A minibinder for a CarD family transcriptional regulator from Lachnospiraceae

The target is a CarD family transcriptional regulator from Lachnospiraceae, possibly a single domain of the full protein. Proteins of this family bind bacterial RNA polymerase. The binder is a minibinder of 83 residues.

Target sequence: MFQIGDYVVKPATGVCRVENILHLDLSKADKNRLYYLLIPSDHAGEKIYVPVDSSAIKIRKAMTKEEAEALIRKIPQIEETWIRNDKEREQQYKTVIRSGEPESLIGMIKSLYLRKKRRLESGKKNTTIDEHYYRQAENQLYAELGIALGKNQEDVFGLIAEACRA

Starting binder sequence: MLEIISASYGGNTLTVEYDDDVYRIYLITDDTSEVPEKTVDSGSPARVTFTFEESDADTETFTFYVEDEDGNAQFYVYERKRQ

Modelled complex:
């Protein structure tokens, strides 16, 4: 059970702060259930209420500083995936985003970077779809790493880029 | 995922785009007498439009209930942006 003030990750939404734990007096709410009130880190003015006892909604505690540093050290060893079929590839992007798993997100980001690089070398632009998923994966992961490391997203971007070159 | 992708309010309409895993979406109202007209568009992403009879200048937040096919549910609160 998370505590008020904890940072947690809700897949696709990204890192949230647990603002409160409360019963809801709303239509359709089970008045006997406790809910987390989550505040997404990059969506000011939005709130999410999630049942505390839901096992189907995969919320996890954000990485510690030590875990984030260990992930960064692993980056050179995280393998890219290669999928030729456009539909299958997009479904894999969705699956990774839905998982919220940091290593999988890194693998996806590396794969998207390599696809972009190859296209630019052949005189093409990155596709709109790849740009969308690249940005989504980066926003989700880098916000979490920023919280864990006490760094802004630009600094996190620099750290990841450096690690990918190693 | 039980996600709202975007929400916006303007011209007496509240427009919400949501993820394909959302099976049901309701606007939570605190008054059972007035329910805005609901129009569902099955595009990609899925979209629902709530049309009010008059502009609700005093409403600052809109609360949605979203549910998947297995009955897992969340509530989302959208805060109206005033420009």
């Amino acid at each position: 059970m998370f505590q008020i003030g904890d940072y947690v990750v809700k897949p696709a939404t990204g890192v949230c702060r647990v603002e409160n734990i409360l019963h809801l007096d709303l239509s359709k709410a089970d008045k006997n259930r406790l809910y987390y009130l989550l505040i997404p880190s990059d969506h000011a003015g939005e709130k999410i209420y999630v049942p505390v006892d839901s096992s189907a909604i995969k919320i996890r505690k954000a990485m510690t500083k030590e875990e984030a540093e260990a992930l960064i050290r692993k980056i050179p060893q995280i393998e890219e995936t290669w999928i030729r079929n456009d539909k299958e590839r997009e479904q894999q992007y969705k699956t990774v985003i839905r998982s919220g798993e940091p290593e999988s997100l890194i693998g996806m980001i590396k794969s998207l970077y390599l696809r972009k690089k190859r296209r630019l070398e052949s005189g093409k632009k990155n596709t709109t779809i790849d740009e969308h998923y690249y940005r989504q994966a980066e926003n989700q992961l880098y916000a979490e790493l920023g919280i864990a490391l006490g760094k802004n997203q630009e600094d996190v971007f620099g750290l990841i880029a450096e690690a990918c070159r190693a | 995922m039980l996600e709202i992708i975007s929400a916006s309010y303007g011209g007496n309409t509240l427009t919400v785009e949501y993820d394909d895993d959302v099976y049901r979406i309701y606007l939570i109202t605190d008054d059972t007498s007035e329910v805005p007209e609901k129009t569902v568009d099955s595009g990609s992403p899925a979209r629902v439009t709530f049309t009010f009879e008059e502009s609700d200048a005093d409403t600052e937040t809109f609360t949605f209930y979203v549910e998947d096919e297995d009955g897992n549910a969340q509530f989302y609160v959208y805060e109206r942006k005033r420009q």

Everything below, structures and outcomes alike, was computed by a structure prediction model, and none of it has been tested at the bench.

The binder's last strand, residues 72 to 79, ran along target residues 45 to 50, with backbone hydrogen bonds from F75 to Y49, V77 to K47 and E79 to G45. F75 sat among target residues L24, L26, K28, A29, Y35 and Y49. Its neighbors Q74 and Y76 pointed to another part of the surface, where K10 lay near I48, V50 and I57. At the binder's other contacts, M1 touched P11 and R98, E3 formed a salt bridge with K10, and D19 and D21 did the same with R98. Y26, I28 and Y65 gathered around K28. Each mutant below is compared with the current lead, the best design up to that point.

The first mutant was S44D/Y78W. It scored above the starting design, and both replacements were carried forward. S44 had no lasting contact with the target, and neither did D44. Y78 had only grazed target G45, while W78 lightly touched G45 and E46. The larger aromatic ring may have helped at the strand's edge, but the contacts changed too little to explain the gain or to divide it between the replacements.

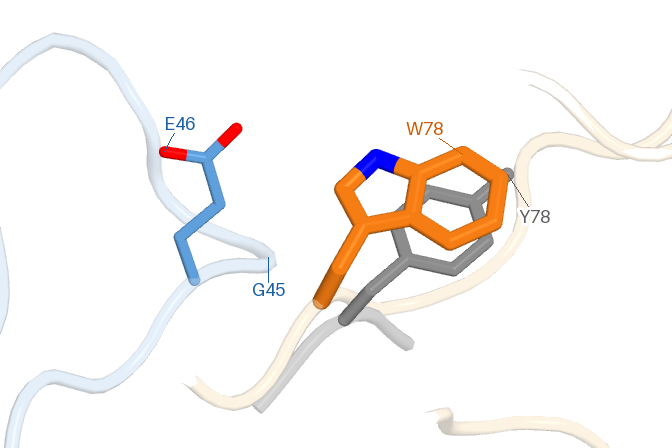
Y78W beside target residues G45 and E46, with the old side chain in gray, the new one in orange and the target in blue. Each close-up shows one of several predicted models, with close polar atoms joined by dashes; some don't hold up in repeat predictions, and the text doesn't count them.

Next came F75H/Y76W, with neighboring replacements on the last strand. Its predicted affinity was far lower, and the current lead kept F75 and Y76. F75 had filled the pocket between L24, L26, Y35 and Y49, and Y76 had rested on E46 and I48. The model found no dependable placement for either new side chain. Histidine is smaller and more polar than phenylalanine, which probably suits a greasy pocket less well, but this mutant alone cannot separate the two replacements.

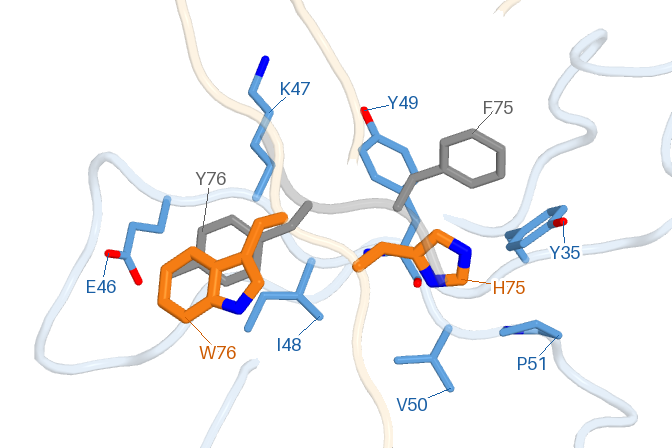
F75H and Y76W near target residues Y35, E46, K47, I48, Y49, V50 and P51.

In the mutant Y76E, a negative charge took the place of the aromatic ring. It scored far below the current lead, so Y76 stayed. The tyrosine had lain against target I48 and E46, whereas the glutamate had no reliable modelled position. A likely reason is charge: a glutamate here would face the like charge of E46 and offer little to the nonpolar I48.

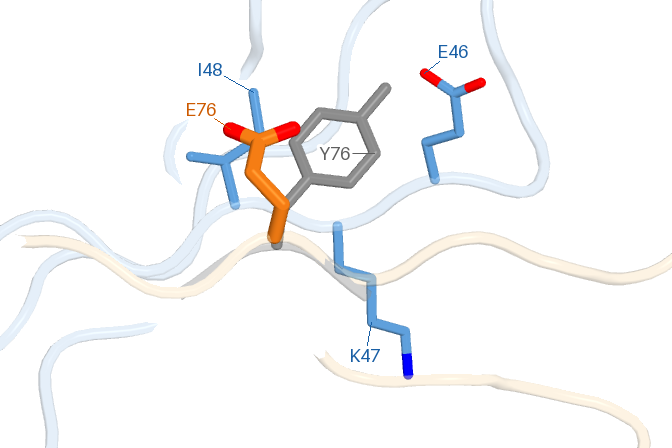
Y76E laid onto the earlier design's pose, near target residues E46, K47 and I48.

The mutant Q74R changed the residue on the other side of F75. Predicted affinity was far lower, and Q74 was retained. Q74 had hydrogen-bonded to target K10 and rested on V50 and I57. With arginine, the model gave no trustworthy pose. The new positive charge would have come close to K10, also positive, and to nonpolar side chains that cannot pair with it, which may be why it fared so badly.

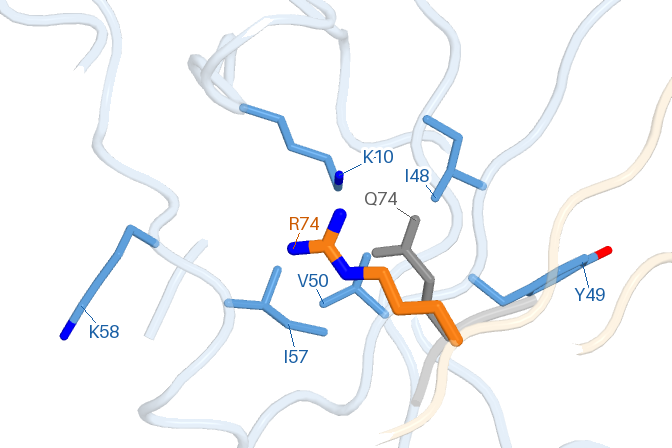
Q74R laid onto the earlier design's pose, near target residues K10, I48, Y49, V50, I57 and K58.

The mutant D19E kept the negative charge and lengthened the side chain. It scored level with the current lead, and D19 was kept. D19 had formed a salt bridge with target R98. E19 formed no lasting contact, and M1 also lost its touch on P11. D21 still paired with R98, which may be why the loss cost so little.

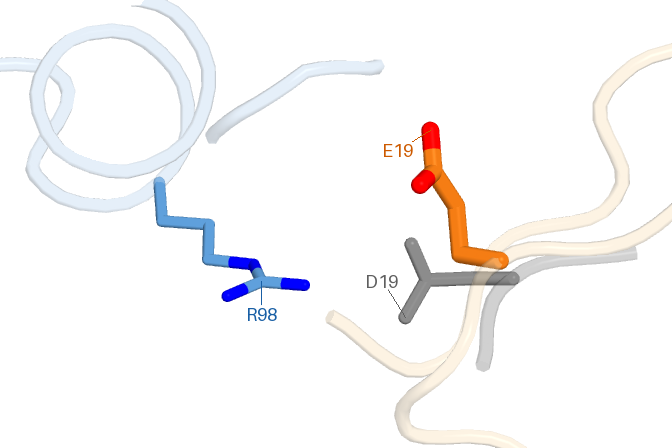
D19E near target residue R98.

In the mutant N72Y/V77Q, both ends of the last strand's contact surface changed. It scored below the current lead, though not drastically, and neither replacement was kept. Y72 rested on target A56 just as N72 had. Q77 held the backbone hydrogen bond to K47 but lost V77's contact with Y49. Polar glutamine is probably a poorer partner than valine for that aromatic ring, although the pairing leaves N72Y's share unknown.

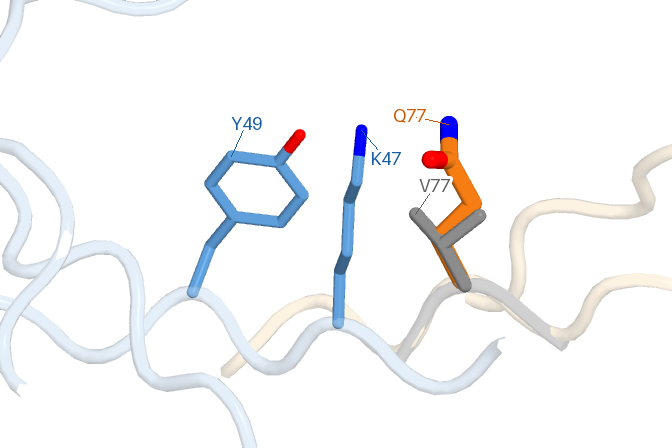
V77Q near target residues K47 and Y49.

The mutant D31G/Q74L returned to position 74, this time with a nonpolar side chain. Its predicted affinity was higher, and it became the current lead. Residue 31 had no lasting contact before or after. L74 gave up the hydrogen bond to target K10 but kept V50 and I57 and added I48. Nearby, the backbone of L2 now hydrogen-bonded to K10, L2 also touched I57, and the side chain of E3 hydrogen-bonded to the backbone of T13. Leucine plausibly suits this nonpolar patch better than glutamine did, but D31G may have contributed too.

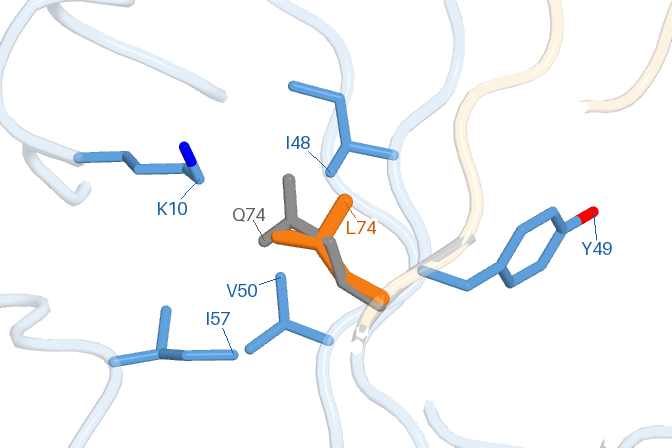
Q74L near target residues K10, I48, Y49, V50 and I57.

The mutant A73L/F75I put a branched aliphatic side chain in the F75 pocket and enlarged its neighbor. It scored far below the current lead, and A73 and F75 remained. L73 only brushed target P51 and I57, as A73 had. I75 kept the backbone hydrogen bond to Y49 but touched only L26 and Y49, losing L24, K28, A29 and Y35. Isoleucine is nonpolar but smaller than phenylalanine and lacks its flat ring, so it probably left the pocket underfilled. The effect of A73L was not isolated.

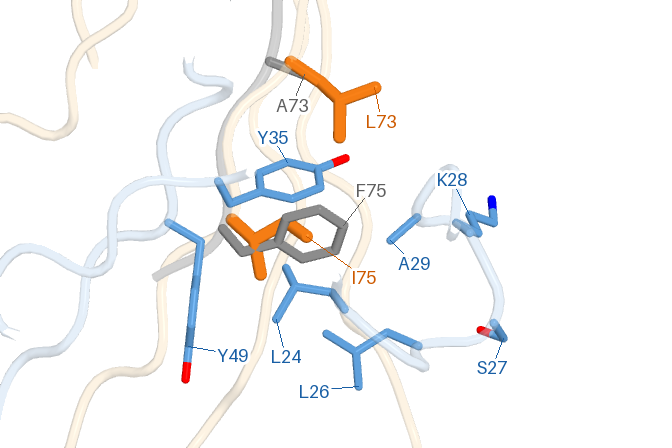
F75I and A73L near target residues L24, L26, S27, K28, A29, Y35 and Y49.

The mutant V77K placed a positive charge in the middle of the last strand. Predicted affinity was far lower, and V77 stayed. V77 had rested on target K47 and Y49 while its backbone bonded to K47. The lysine mutant had no pose the model could vouch for. Repulsion between K77 and K47 is a reasonable explanation.

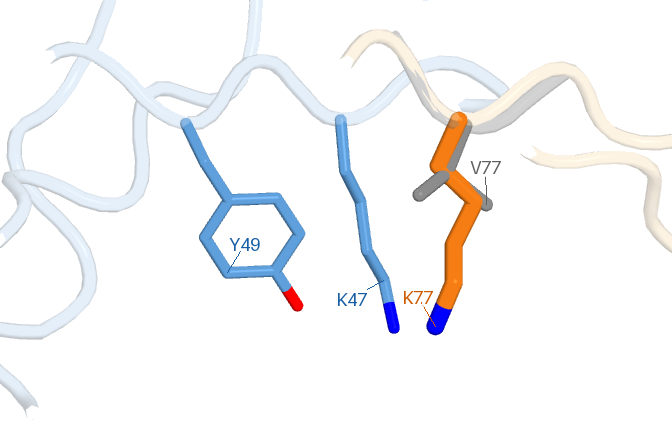
V77K laid onto the earlier design's pose, near target residues K47 and Y49.

The mutant Y76W tested tryptophan at position 76 without any change to F75. It scored above the current lead and replaced it. W76 still lay on target I48 and gained a hydrogen bond to E46, while M1 lost its contact with A12 and E3 its hydrogen bond to the backbone of T13. A large aromatic side chain that can also hydrogen-bond seems well matched to a spot with both I48 and E46. The result also suggests that F75H did the damage in the earlier pair, though position 74 had changed in the meantime.

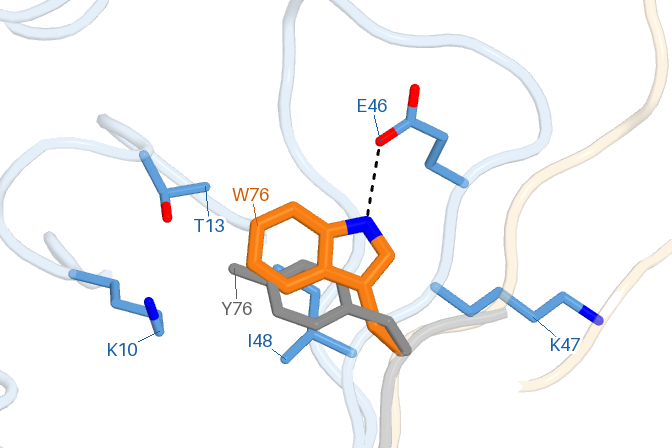
Y76W near target residues K10, T13, E46, K47 and I48.

The mutant D20E/F75N combined a loop replacement with a small polar side chain in the F75 pocket. It scored far below the current lead, and D20 and F75 were kept. D20 had no lasting contact with the target, while F75 still filled its pocket. Neither new residue could be placed with confidence. Asparagine probably cannot replace the nonpolar contacts of the phenylalanine, though D20E was not tested separately.

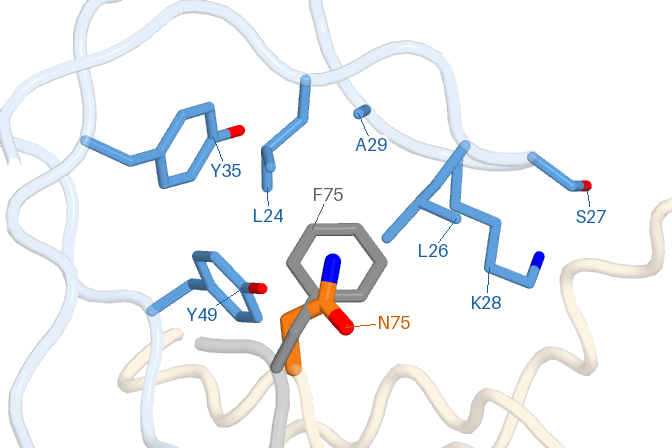
F75N laid onto the earlier design's pose, near target residues L24, L26, S27, K28, A29, Y35 and Y49.

The mutant Y26I/V77Y removed one aromatic side chain and added another. Predicted affinity was far lower, and neither replacement was kept. I26 only grazed target K28, where Y26 had rested firmly, and I28 lost its contact with K28 as well. Y77 kept the backbone hydrogen bond to K47 but not the contact with Y49. Tyrosine may be too bulky where valine fitted, but the weakened contacts around K28 could equally be to blame.

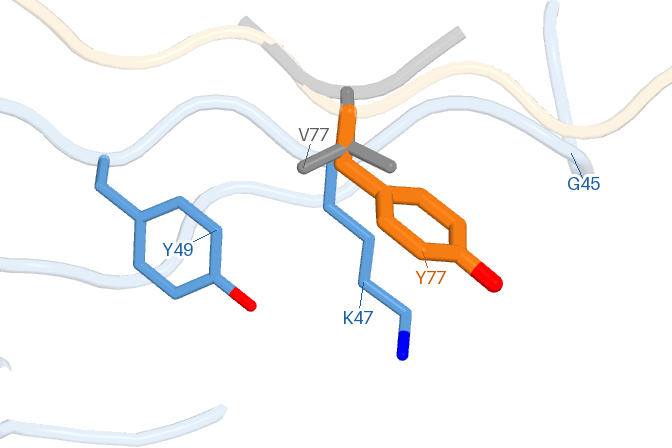
V77Y near target residues G45, K47 and Y49.

The mutant M1K changed the binder's first residue. It scored far below the current lead, and M1 remained. The methionine had touched target P11 and R98, but the lysine had no settled position in the model. A second positive charge beside R98 would be expected to repel it.

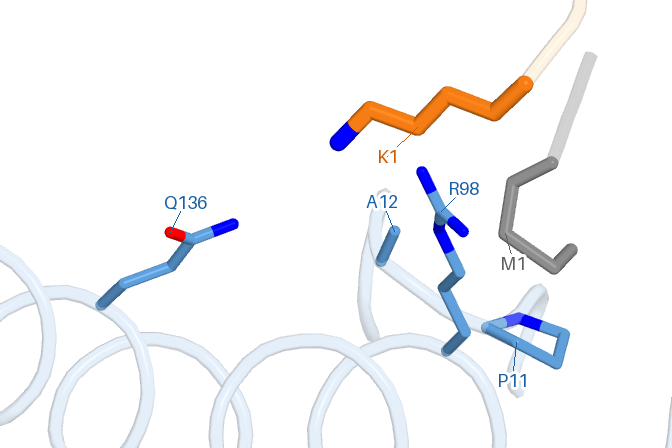
M1K near target residues P11, A12, R98 and Q136.

The mutant M1Y/E79L tried an uncharged aromatic side chain at the same position, along with a nonpolar one near the strand's end. Its predicted affinity was far lower, and M1 and E79 stayed. Y1 kept target R98 but lost P11, and L79 still rested on G45 as E79 had. These modest changes do not account for so large a drop, and the two replacements cannot be told apart.

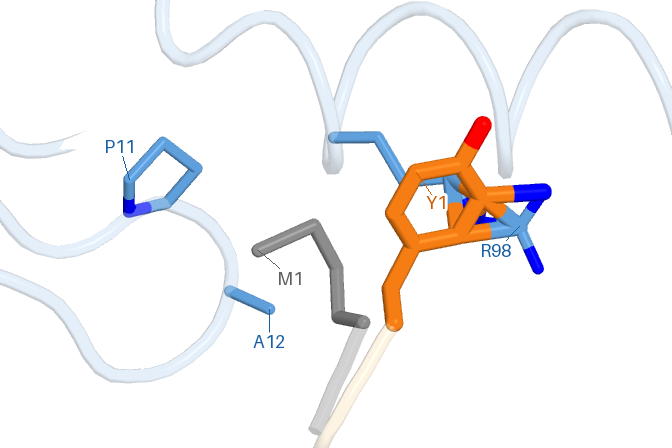
M1Y near target residues P11, A12 and R98.

The mutant I28P/F75Y made the smallest change yet to the F75 ring, adding a single hydroxyl group, and put proline in a contacting loop. It scored far below the current lead, which kept I28 and F75. I28 had lain on target S27 and K28, and F75 in its pocket, but neither new residue had a reliable pose. The added hydroxyl may not be tolerated in a nonpolar pocket, yet proline's rigidity could also have disturbed the loop.

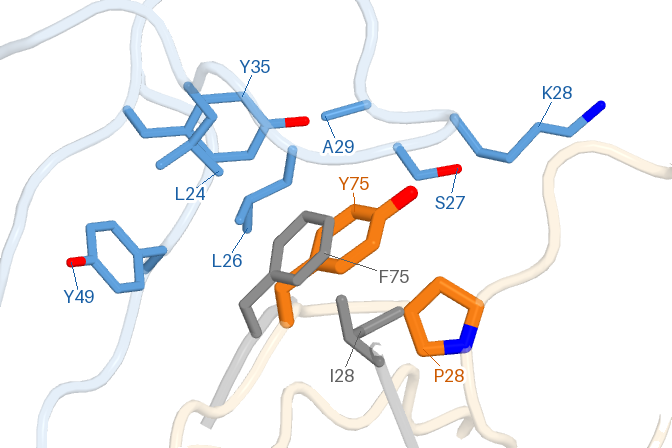
F75Y and I28P near target residues L24, L26, S27, K28, A29, Y35 and Y49.

The mutant Y65K/E79Y again changed two separate places. Predicted affinity was far lower, and Y65 and E79 were retained. Y65 had rested on target K28, whereas K65 had no lasting contact, and I28 lost its touch on S27. Y79 kept G45 and gained both packing and a hydrogen bond with K47. Those gains did not rescue the mutant; like charges at K65 and K28 offer one plausible reason.

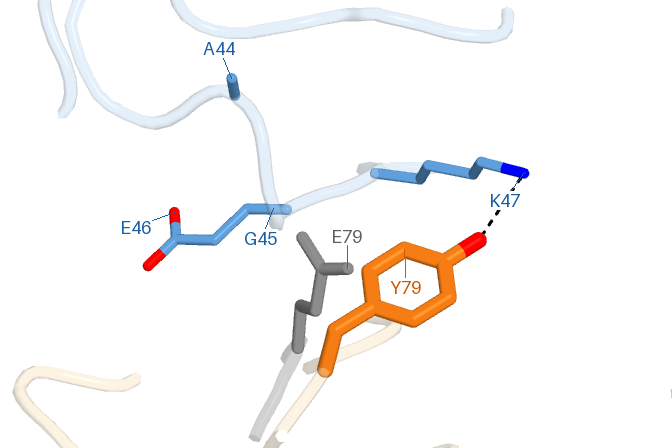
E79Y near target residues A44, G45, E46 and K47.

The best design was therefore the one reached with Y76W, carrying S44D, Y78W, D31G, Q74L and Y76W together. It scored far above the starting design, and its interface was predicted with confidence.

Final binder sequence: MLEIISASYGGNTLTVEYDDDVYRIYLITDGTSEVPEKTVDSGDPARVTFTFEESDADTETFTFYVEDEDGNALFWVWERKRQ

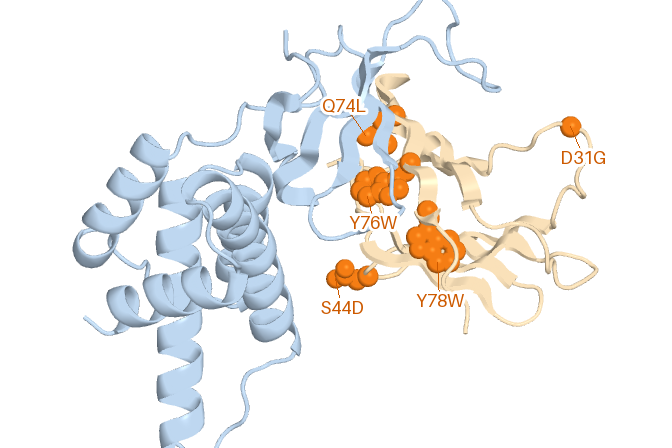
The whole final complex, with the target in pale blue, the binder in pale orange and the side chains that differ from the start as orange spheres.

For this target, the predictions favor a binder strand paired with target residues 47 to 49 and centered on a phenylalanine. At position 75, histidine, isoleucine, asparagine and tyrosine all came with large losses. Each was tested alongside another replacement, so the case is strong but not airtight. The pocket formed by L24, L26, A29, Y35 and Y49 appears to want a full-sized, nonpolar aromatic ring.

Beside it, position 74 favors a nonpolar side chain such as leucine against I48, V50 and I57, and disfavors arginine near K10. Position 76 favors a large aromatic, tryptophan above tyrosine, over I48 and E46, and rejects a negative charge. Position 77 favors compact, nonpolar valine against K47 and Y49: lysine failed alone, while glutamine and tyrosine did worse in pairs.

Around the edges, methionine at position 1 is favored near P11 and R98, and lysine there is best avoided. Acids facing R98 suit its charge, although the exact acid at position 19 mattered little. Y26, I28 and Y65 around K28 seem worth keeping, but their separate contributions remain unresolved. So does the value of D44, which in the final model lies near E90, a residue of like charge. Above all, the predictions advise against placing positive charge beside K10, K47 or R98, and against giving up nonpolar contact in the F75 pocket.